# A minibinder against a TetR/AcrR family regulator

The starting design is a 78-residue minibinder that rests its first and fourth helices against a TetR/AcrR family transcriptional regulator from Actinomycetes.

Target sequence: MCVSSRWWCRGSTGPSAPAPACGGANRRPTLKCSPSTLGGGAPVSTTTRKQSHHHGNLREALVEAGIALLEAGDAFSLRAVARQVGVSQTAPYRHFPDRSHLEAAMATTGFVRLRRRLEGVLAHPEPAASVLTGLAVATVRFAAENPALYTLMFSRYCGADDARLPASAEVFDLLQRAATRHFPGVDAHHLATAGWTMTHGLASLHLSGQLRAATPSELDDRVAGAFSAVLAAHP

Starting binder sequence: SNMDVVDVLYDYLTSPEFLAKLEKYDNADLKRRAAANRAELARYKREGVTDAELERFVRDYGAFRDDLEEYIARVERQ

Predicted complex (target, then binder):
């Protein structure tokens, strides 16, 4: 299966220098759009007149447009994003000095969405399955539904200001809390690490085609089977 | 506003992180273009900028960013 160049944040994949700075020190810490600004409010109507009355969050609109272009396999640039939102070609630069800063915001949104999905799993756990299996299935499902965004989320970080870092840390913290609650005799940090790394491996191998499931049901079964096998293999 | 764009780009191009990136990859032409971009933005901060001027600047700035990223990618493949 061919791997798109979109798997790499800027076409660079070198592990050379530690994460080059993305200008994060001067980027204003913007008010992060809370879940209350999420898609409940703007589902269907996308008239040009609506765009000209923008009192909404331009930053959020640019991020959402960037994610949509990325997942569609379309040409992705600040210019394309501006065109998609219906703003001037200069307007995105109020929030993003370059493409990589927009990509960092998109990746951050990806981790926020993943965390919320995992919170949903924890709120409604399956009685017959381990909580780790439920979290893994949800994560791999998220990756399958959002392949380009998932790949971007795990691409090279963009400096110390990259909000992707704290957003991903919140996902890991959620995994540790779940491990503590449901496996009290096990080191929660090690269990969360093992669970996340195995889940990411399953997601990545599915997306790359090397261990690809043909249907959503087959994907779920593969993930659940892998976790069941590992949990059954005690010393 | 136009001046919000000028301020964001100027702050980025004068940031310690960006300047360290320029020194790390050490390309004379890209350093000159970064300095020219900073000087032009500084002028806009003093004198203001029209829509047409800003659109032209952003286009040239975009090309500069593309060239910088391409150069970094090339160096990192070595």

From binder helix 1, Asp4, Val5, Val8, Leu9 and Tyr12 cover the target's Tyr93, Arg94, Pro97, Asp98 and His101. From helix 4, Leu54, Val58, Tyr61 and Arg65 meet the target's Thr90, Tyr93, Pro97 and Asp98.

Every structure here, and every verdict on whether binding rises, falls or holds, comes from computation rather than measurement. Each design makes changes to the best binder so far, called the template, and is compared with it.

## Around binder helices 1 and 2 and the target's Thr90

What does Tyr12 to Phe do, given that the tyrosine lies against the target's Pro97 and His101 and hydrogen-bonds to Asp98? The change is predicted to be beneficial, and this design becomes the template. The binder shifts, and Phe12 keeps both ring contacts without the hydrogen bond. Perhaps the hydroxyl's bond does not repay the cost of displacing water from Asp98.

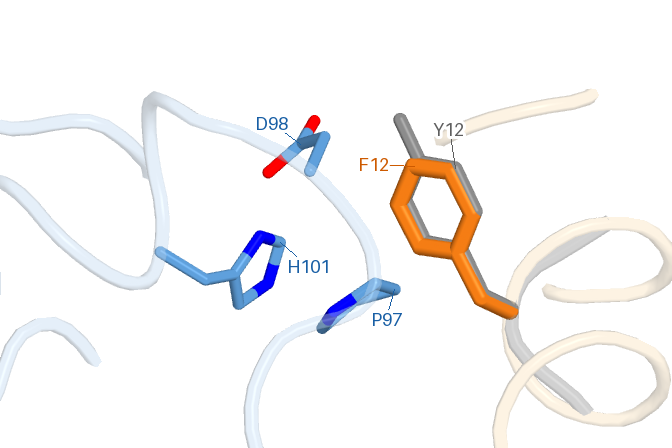
Tyr12 to Phe, with the old side chain in gray, the new one in orange and the target's Pro97, Asp98 and His101 in blue. Here and below, any dashes link polar atoms that lie close in one sampled model; only those that persist from model to model count as bonds in the text.

Glu17, in helix 2, sits near a like charge, the target's Asp161. How does Glu17 to Pro fare? The prediction is neutral, so the template stays. Pro17 has no lasting target contact in the shifted pose, and the repulsion it removes was probably weak.

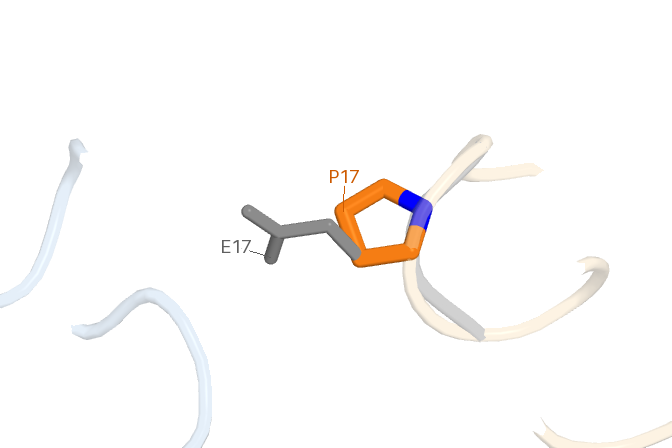
Glu17 to Pro, with no target residue near enough to draw.

What follows from Asp11 to Asn, Leu54 to Phe and Glu55 to Asp together? Asp11 makes no stable contact, while the other two rest on the target's Thr90. The combination is predicted to be strongly deleterious and is dropped. The binder moves, Asn11 stays free, Phe54 still meets Thr90, and the shorter Asp55 hardly reaches it. A poorer fit around the threonine is plausible, though no single change can be blamed.

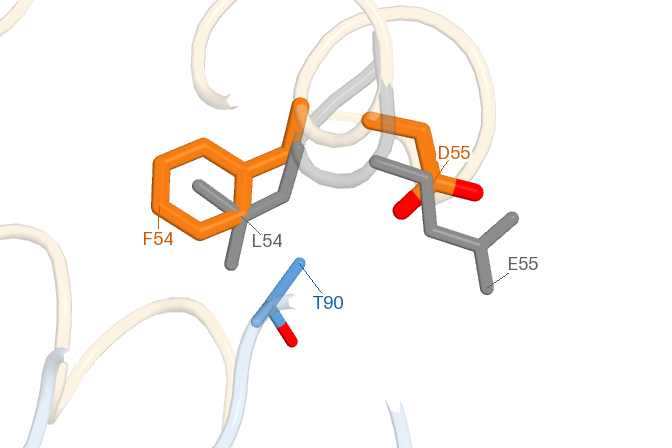
Leu54 to Phe and Glu55 to Asp beside the target's Thr90.

Phe12 covers the target's Pro97 and His101, Glu17 lies near Asp161, and Tyr61 rests on Tyr93 while hydrogen-bonding to the Pro97 backbone. What about Phe12 to Tyr, Glu17 to Arg and Tyr61 to Phe? This design is predicted to be highly deleterious, leaving the template in place. In an altered pose, Tyr12 regains its bond to Asp98 and Arg17 forms a salt bridge with Asp161, while Phe61 keeps Tyr93 but loses the backbone bond. Undoing the earlier gain and removing that anchor may both contribute.

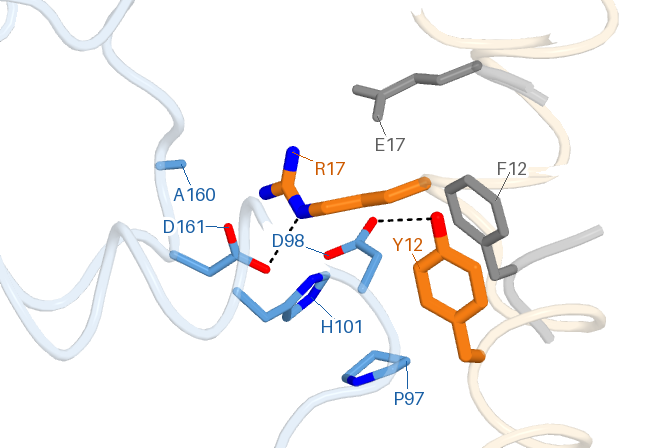
Phe12 to Tyr and Glu17 to Arg, with the target's Pro97, Asp98, His101, Ala160 and Asp161.

Leu9 spans the target's Tyr93 and Pro97, so what is the effect of Leu9 to Val? It is predicted to be neutral, and leucine is kept. The binder resettles with Val9 touching only Tyr93. A smaller aliphatic side chain apparently suffices, even without reaching the proline.

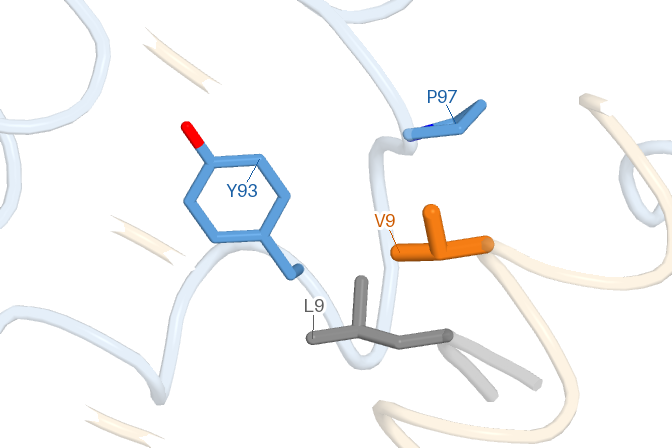
Leu9 to Val beside the target's Tyr93 and Pro97.

## Around binder helix 4 and the target's Tyr93

How does Leu54 to His play out where the leucine meets the target's Thr90? A large deleterious effect is predicted, and the change is discarded. The complex cannot be modelled with confidence, so the new contacts are unknown. A rigid, polar ring may be a poor substitute for leucine's nonpolar surface.

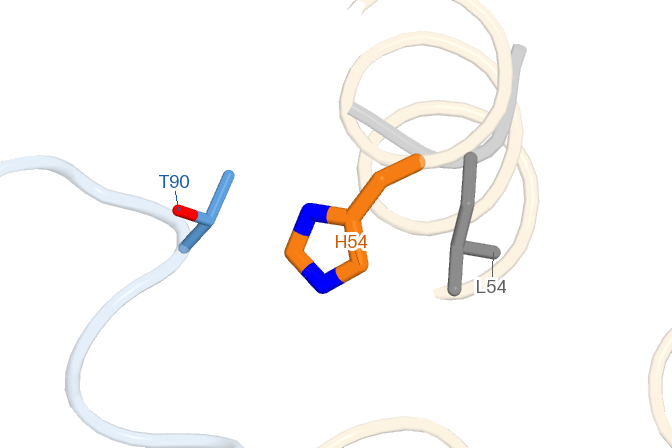
Leu54 to His, with the target's Thr90.

Arg65 lies against the target's Asp98 and forms a salt bridge with it. What comes of Arg65 to Asn? The change is predicted to be beneficial and enters the template. Asn65 only grazes Pro97 and Asp98, and as the pose adjusts, the binder's Glu69 ceases to sit near the like charge of Asp98. Relief of that repulsion may outweigh the lost bridge.

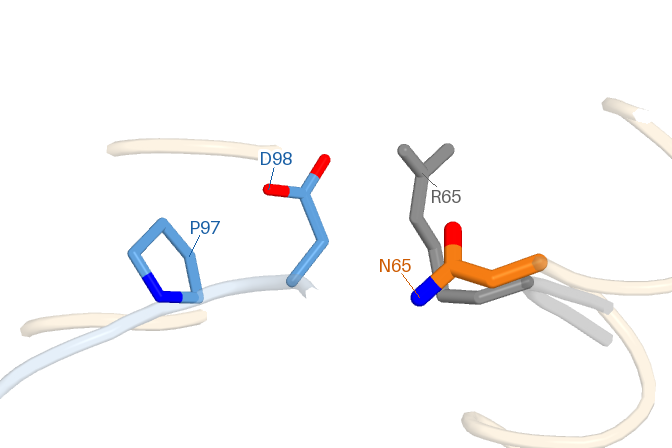
Arg65 to Asn beside the target's Pro97 and Asp98.

What happens with Arg59 to Asp, Gly62 to Glu and Glu76 to Arg, when Gly62 only brushes the target's Tyr93 and the other two have no regular partner? Together they are predicted to be beneficial, and all three are carried forward. Asp59 and Glu62 both form salt bridges with the target's Arg79, Asp59 also hydrogen-bonds to Gln89, and Arg76 stays free. Facing Arg79 with acids instead of another arginine probably helps, but the credit cannot be divided.

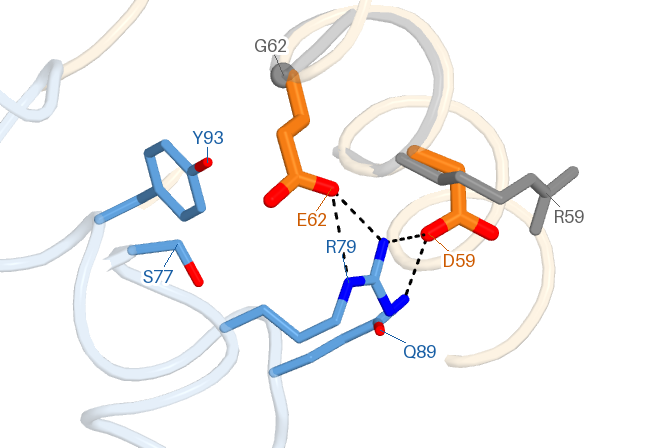
Gly62 to Glu and Arg59 to Asp, with the target's Ser77, Arg79, Gln89 and Tyr93.

Leu9 still contacts the target's Tyr93 and Pro97. What does Leu9 to Phe bring? It is predicted to be strongly deleterious and is not kept. Phe9 touches only Tyr93 and the binder moves, bringing its Glu62 against Tyr93 with a hydrogen bond and breaking the bond from Asp59 to the target's Gln89. Valine also lost Pro97 and was tolerated, so the ring's bulk is the likelier problem.

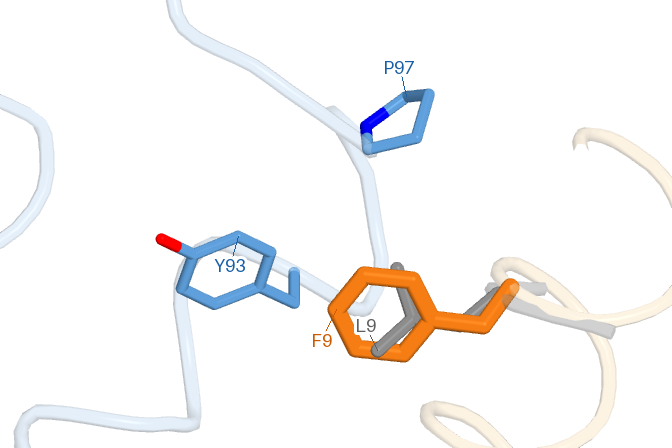
Leu9 to Phe beside the target's Tyr93 and Pro97.

With Glu62 salt-bridged to the target's Arg79, how does Glu62 to Ala compare? The computed effect is neutral, and the template keeps its glutamate. Ala62 merely skims Tyr93. This bridge seems dispensable, perhaps because the binder's Asp59 already pairs with Arg79.

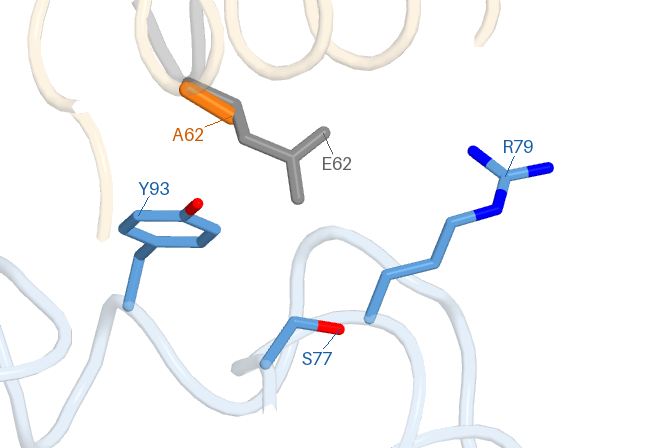
Glu62 to Ala, with the target's Ser77, Arg79 and Tyr93.

What results from Leu9 to Met, Tyr61 to Phe and Glu62 to Asp? Leu9 and Tyr61 each engage the target's Tyr93 and Pro97, and Glu62 pairs with Arg79. The set is predicted to be severely deleterious and is rejected. In a shifted pose, Met9 and Phe61 keep only Tyr93, and Asp62 hydrogen-bonds to Tyr93 instead of bridging to Arg79. Both designs carrying Phe61 fare badly, which points to the Tyr61 hydroxyl without isolating it.

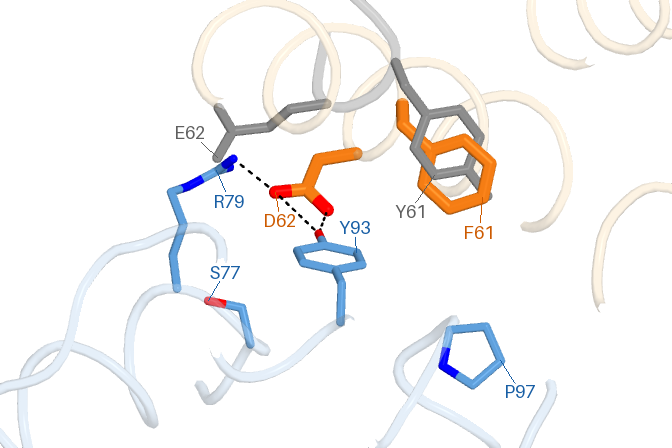
Glu62 to Asp and Tyr61 to Phe, with the target's Ser77, Arg79, Tyr93 and Pro97.

Asp59 has a salt bridge to the target's Arg79 and a hydrogen bond to Gln89. Where does Asp59 to Glu lead? The change is predicted to be neutral, so aspartate remains. Glu59 makes only faint contact with either partner. A negative charge nearby may matter more than exact geometry, or the binder's Glu62 may compensate.

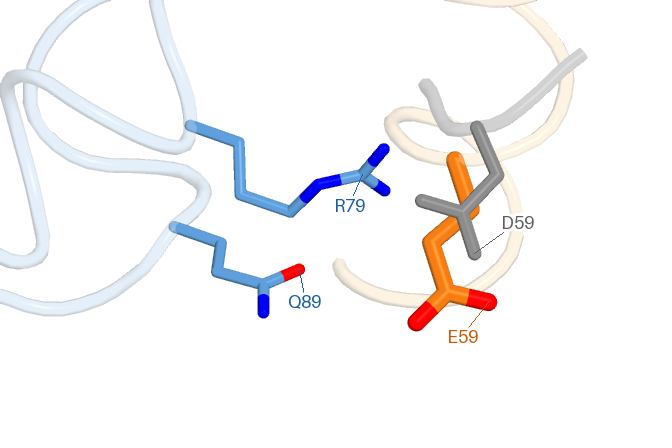
Asp59 to Glu beside the target's Arg79 and Gln89.

## Along the target's surface from Gln89 to His101

What does Phe12 to His do at the contact with the target's Pro97 and His101? A neutral effect is predicted, and the template is unchanged. The pose shifts, and His12 holds Pro97 but lets go of His101. Covering the proline with a ring may be the main task here.

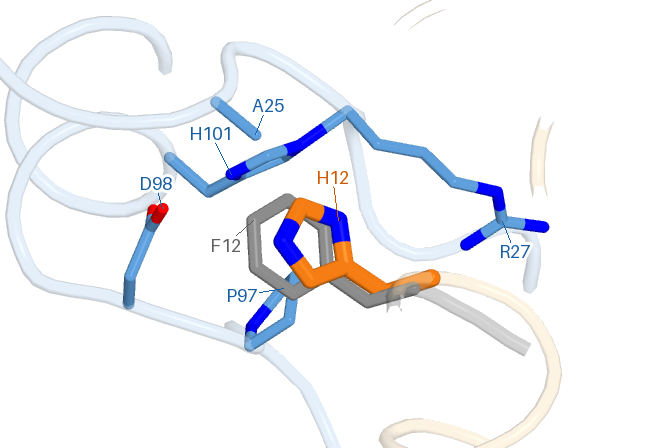
Phe12 to His, with the target's Ala25, Arg27, Pro97, Asp98 and His101.

Glu55 leans on the target's Thr90. How does Glu55 to Ser turn out? This design is predicted to be neutral and is not adopted. With the binder repositioned, Ser55 makes hydrogen bonds to the target's Gln89, including through the backbone. The new polar contacts seem to roughly offset the lost packing.

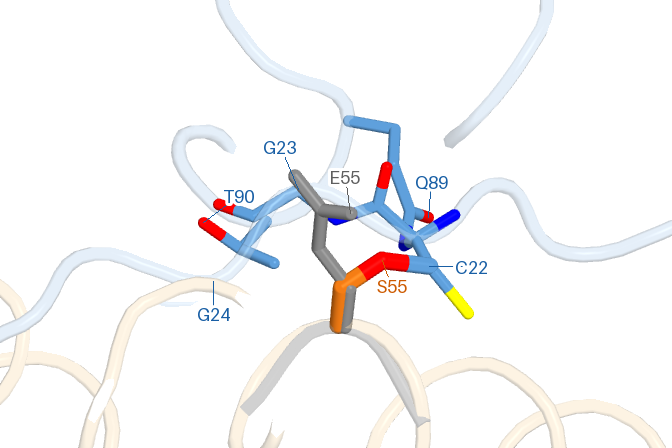
Glu55 to Ser, with the target's Gln89, Thr90, Cys22, Gly23 and Gly24.

What is the effect of Leu9 to Met, Leu54 to His and Asp66 to Glu? Leu9 meets the target's Tyr93 and Pro97, Leu54 meets Thr90, and Asp66 has no consistent contact. The predicted effect is strongly deleterious, so the template stands. Met9 loses Pro97, His54 scarcely reaches Thr90, and Glu66 stays free. As the binder shifts, its Phe12 gains contact with the target's Asp98 and its Tyr61 with Pro97, while its Asp59 loses the bond to Gln89. His54 could explain the drop, having fared badly alone, but Met9 may contribute.

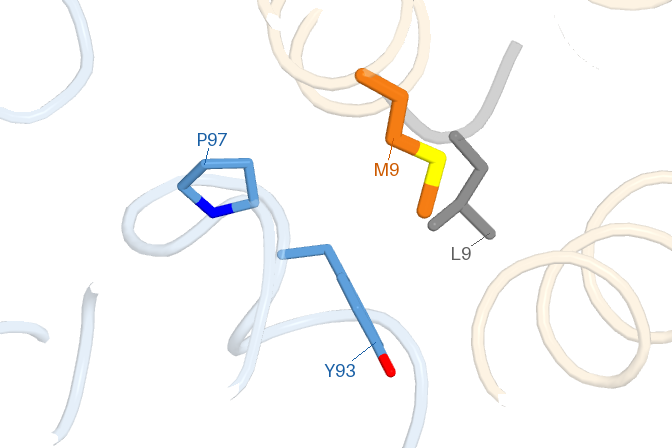
Leu9 to Met beside the target's Tyr93 and Pro97.

Asp4 lies along the target's Arg94 and forms a salt bridge with it. What follows from Asp4 to Arg? The charge reversal is predicted to be neutral and is not retained. Arg4 still rests against Arg94 in an adjusted pose, without the bridge. That ion pair probably adds little, as is common for charges exposed to water.

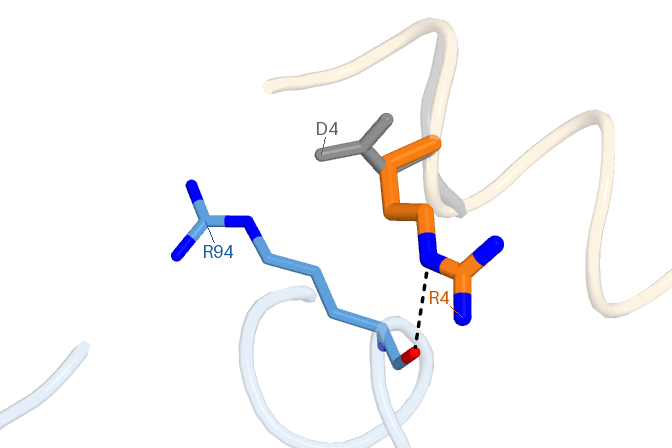
Asp4 to Arg beside the target's Arg94.

How does Phe12 to Trp compare, where phenylalanine covers the target's Pro97 and His101? Its effect is computed to be neutral, and Phe12 stays. Trp12 keeps both contacts, and a shift brings the binder's Glu17 against the target's Gly159. The site appears to have room for a larger ring without rewarding it.

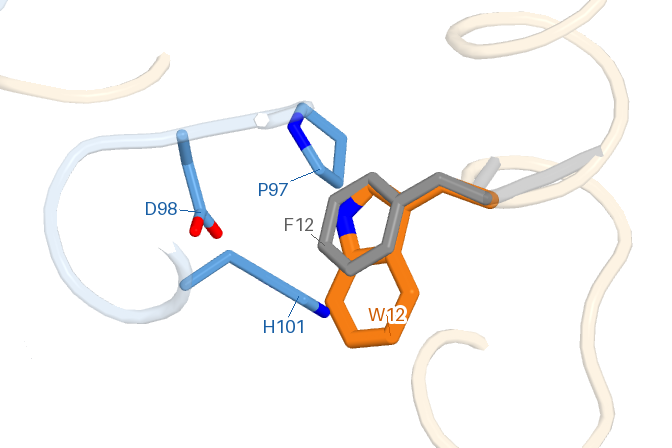
Phe12 to Trp, with the target's Pro97, Asp98 and His101.

Phe12 contacts the target's Pro97 and His101, Leu54 contacts Thr90, and Glu62 bridges to Arg79. What about Phe12 to His, Leu54 to Phe and Glu62 to Gln? The design is predicted to be deleterious and is set aside. His12 keeps only Pro97, Phe54 stays on Thr90, and Gln62 hydrogen-bonds to Arg79. Elsewhere, the binder's Asn2 gains a hydrogen bond to Thr90, its Asp4 no longer packs against Arg94, and its Asp59 loses the bond to Gln89. Since His12 and an uncharged position 62 were each tolerated, Phe54 is suspect, though small costs could also add up.

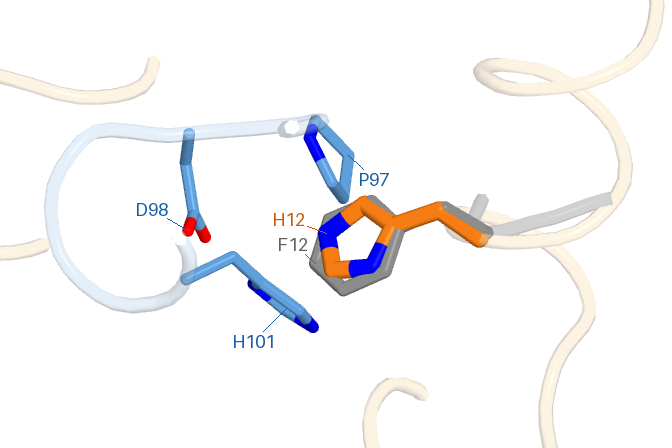
Phe12 to His, with the target's Pro97, Asp98 and His101.

## What the target wants from a binder

The best design carries Tyr12 to Phe, Arg59 to Asp, Gly62 to Glu, Arg65 to Asn and Glu76 to Arg. It is predicted to bind far better than the starting design, with a confidently modelled interface.

Its sequence: SNMDVVDVLYDFLTSPEFLAKLEKYDNADLKRRAAANRAELARYKREGVTDAELERFVDDYEAFNDDLEEYIARVRRQ

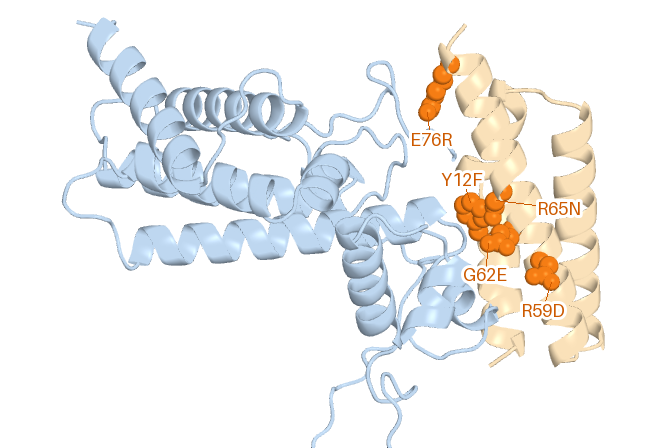
The whole final complex, with the target in pale blue, the binder in pale orange and side chains that differ from the start as orange spheres.

The predictions favor a compact, nonpolar face over the target's Thr90, Tyr93, Arg94 and Pro97, supplied by the binder's Val5, Val8, Leu9, Leu54 and Val58, although those valines were never varied. Position 9 suits leucine or valine, and position 54 suits leucine. Position 12 takes a ring over Pro97, with phenylalanine, histidine and tryptophan about equal and phenylalanine ahead of tyrosine. Tyr61 appears worth keeping for its hydrogen bond to the target's backbone.

Around this core, the predictions favor acidic character facing the target's Arg79, from positions 59 and 62, and asparagine over arginine at 65. Individual salt bridges seem to count for little, and positions 4, 17, 55 and 62 each tolerate a very different side chain.

The clearest things to avoid, by these predictions, are phenylalanine at 9 and histidine at 54. Methionine at 9 and phenylalanine at 54 or 61 also call for caution, though they appear only alongside other changes.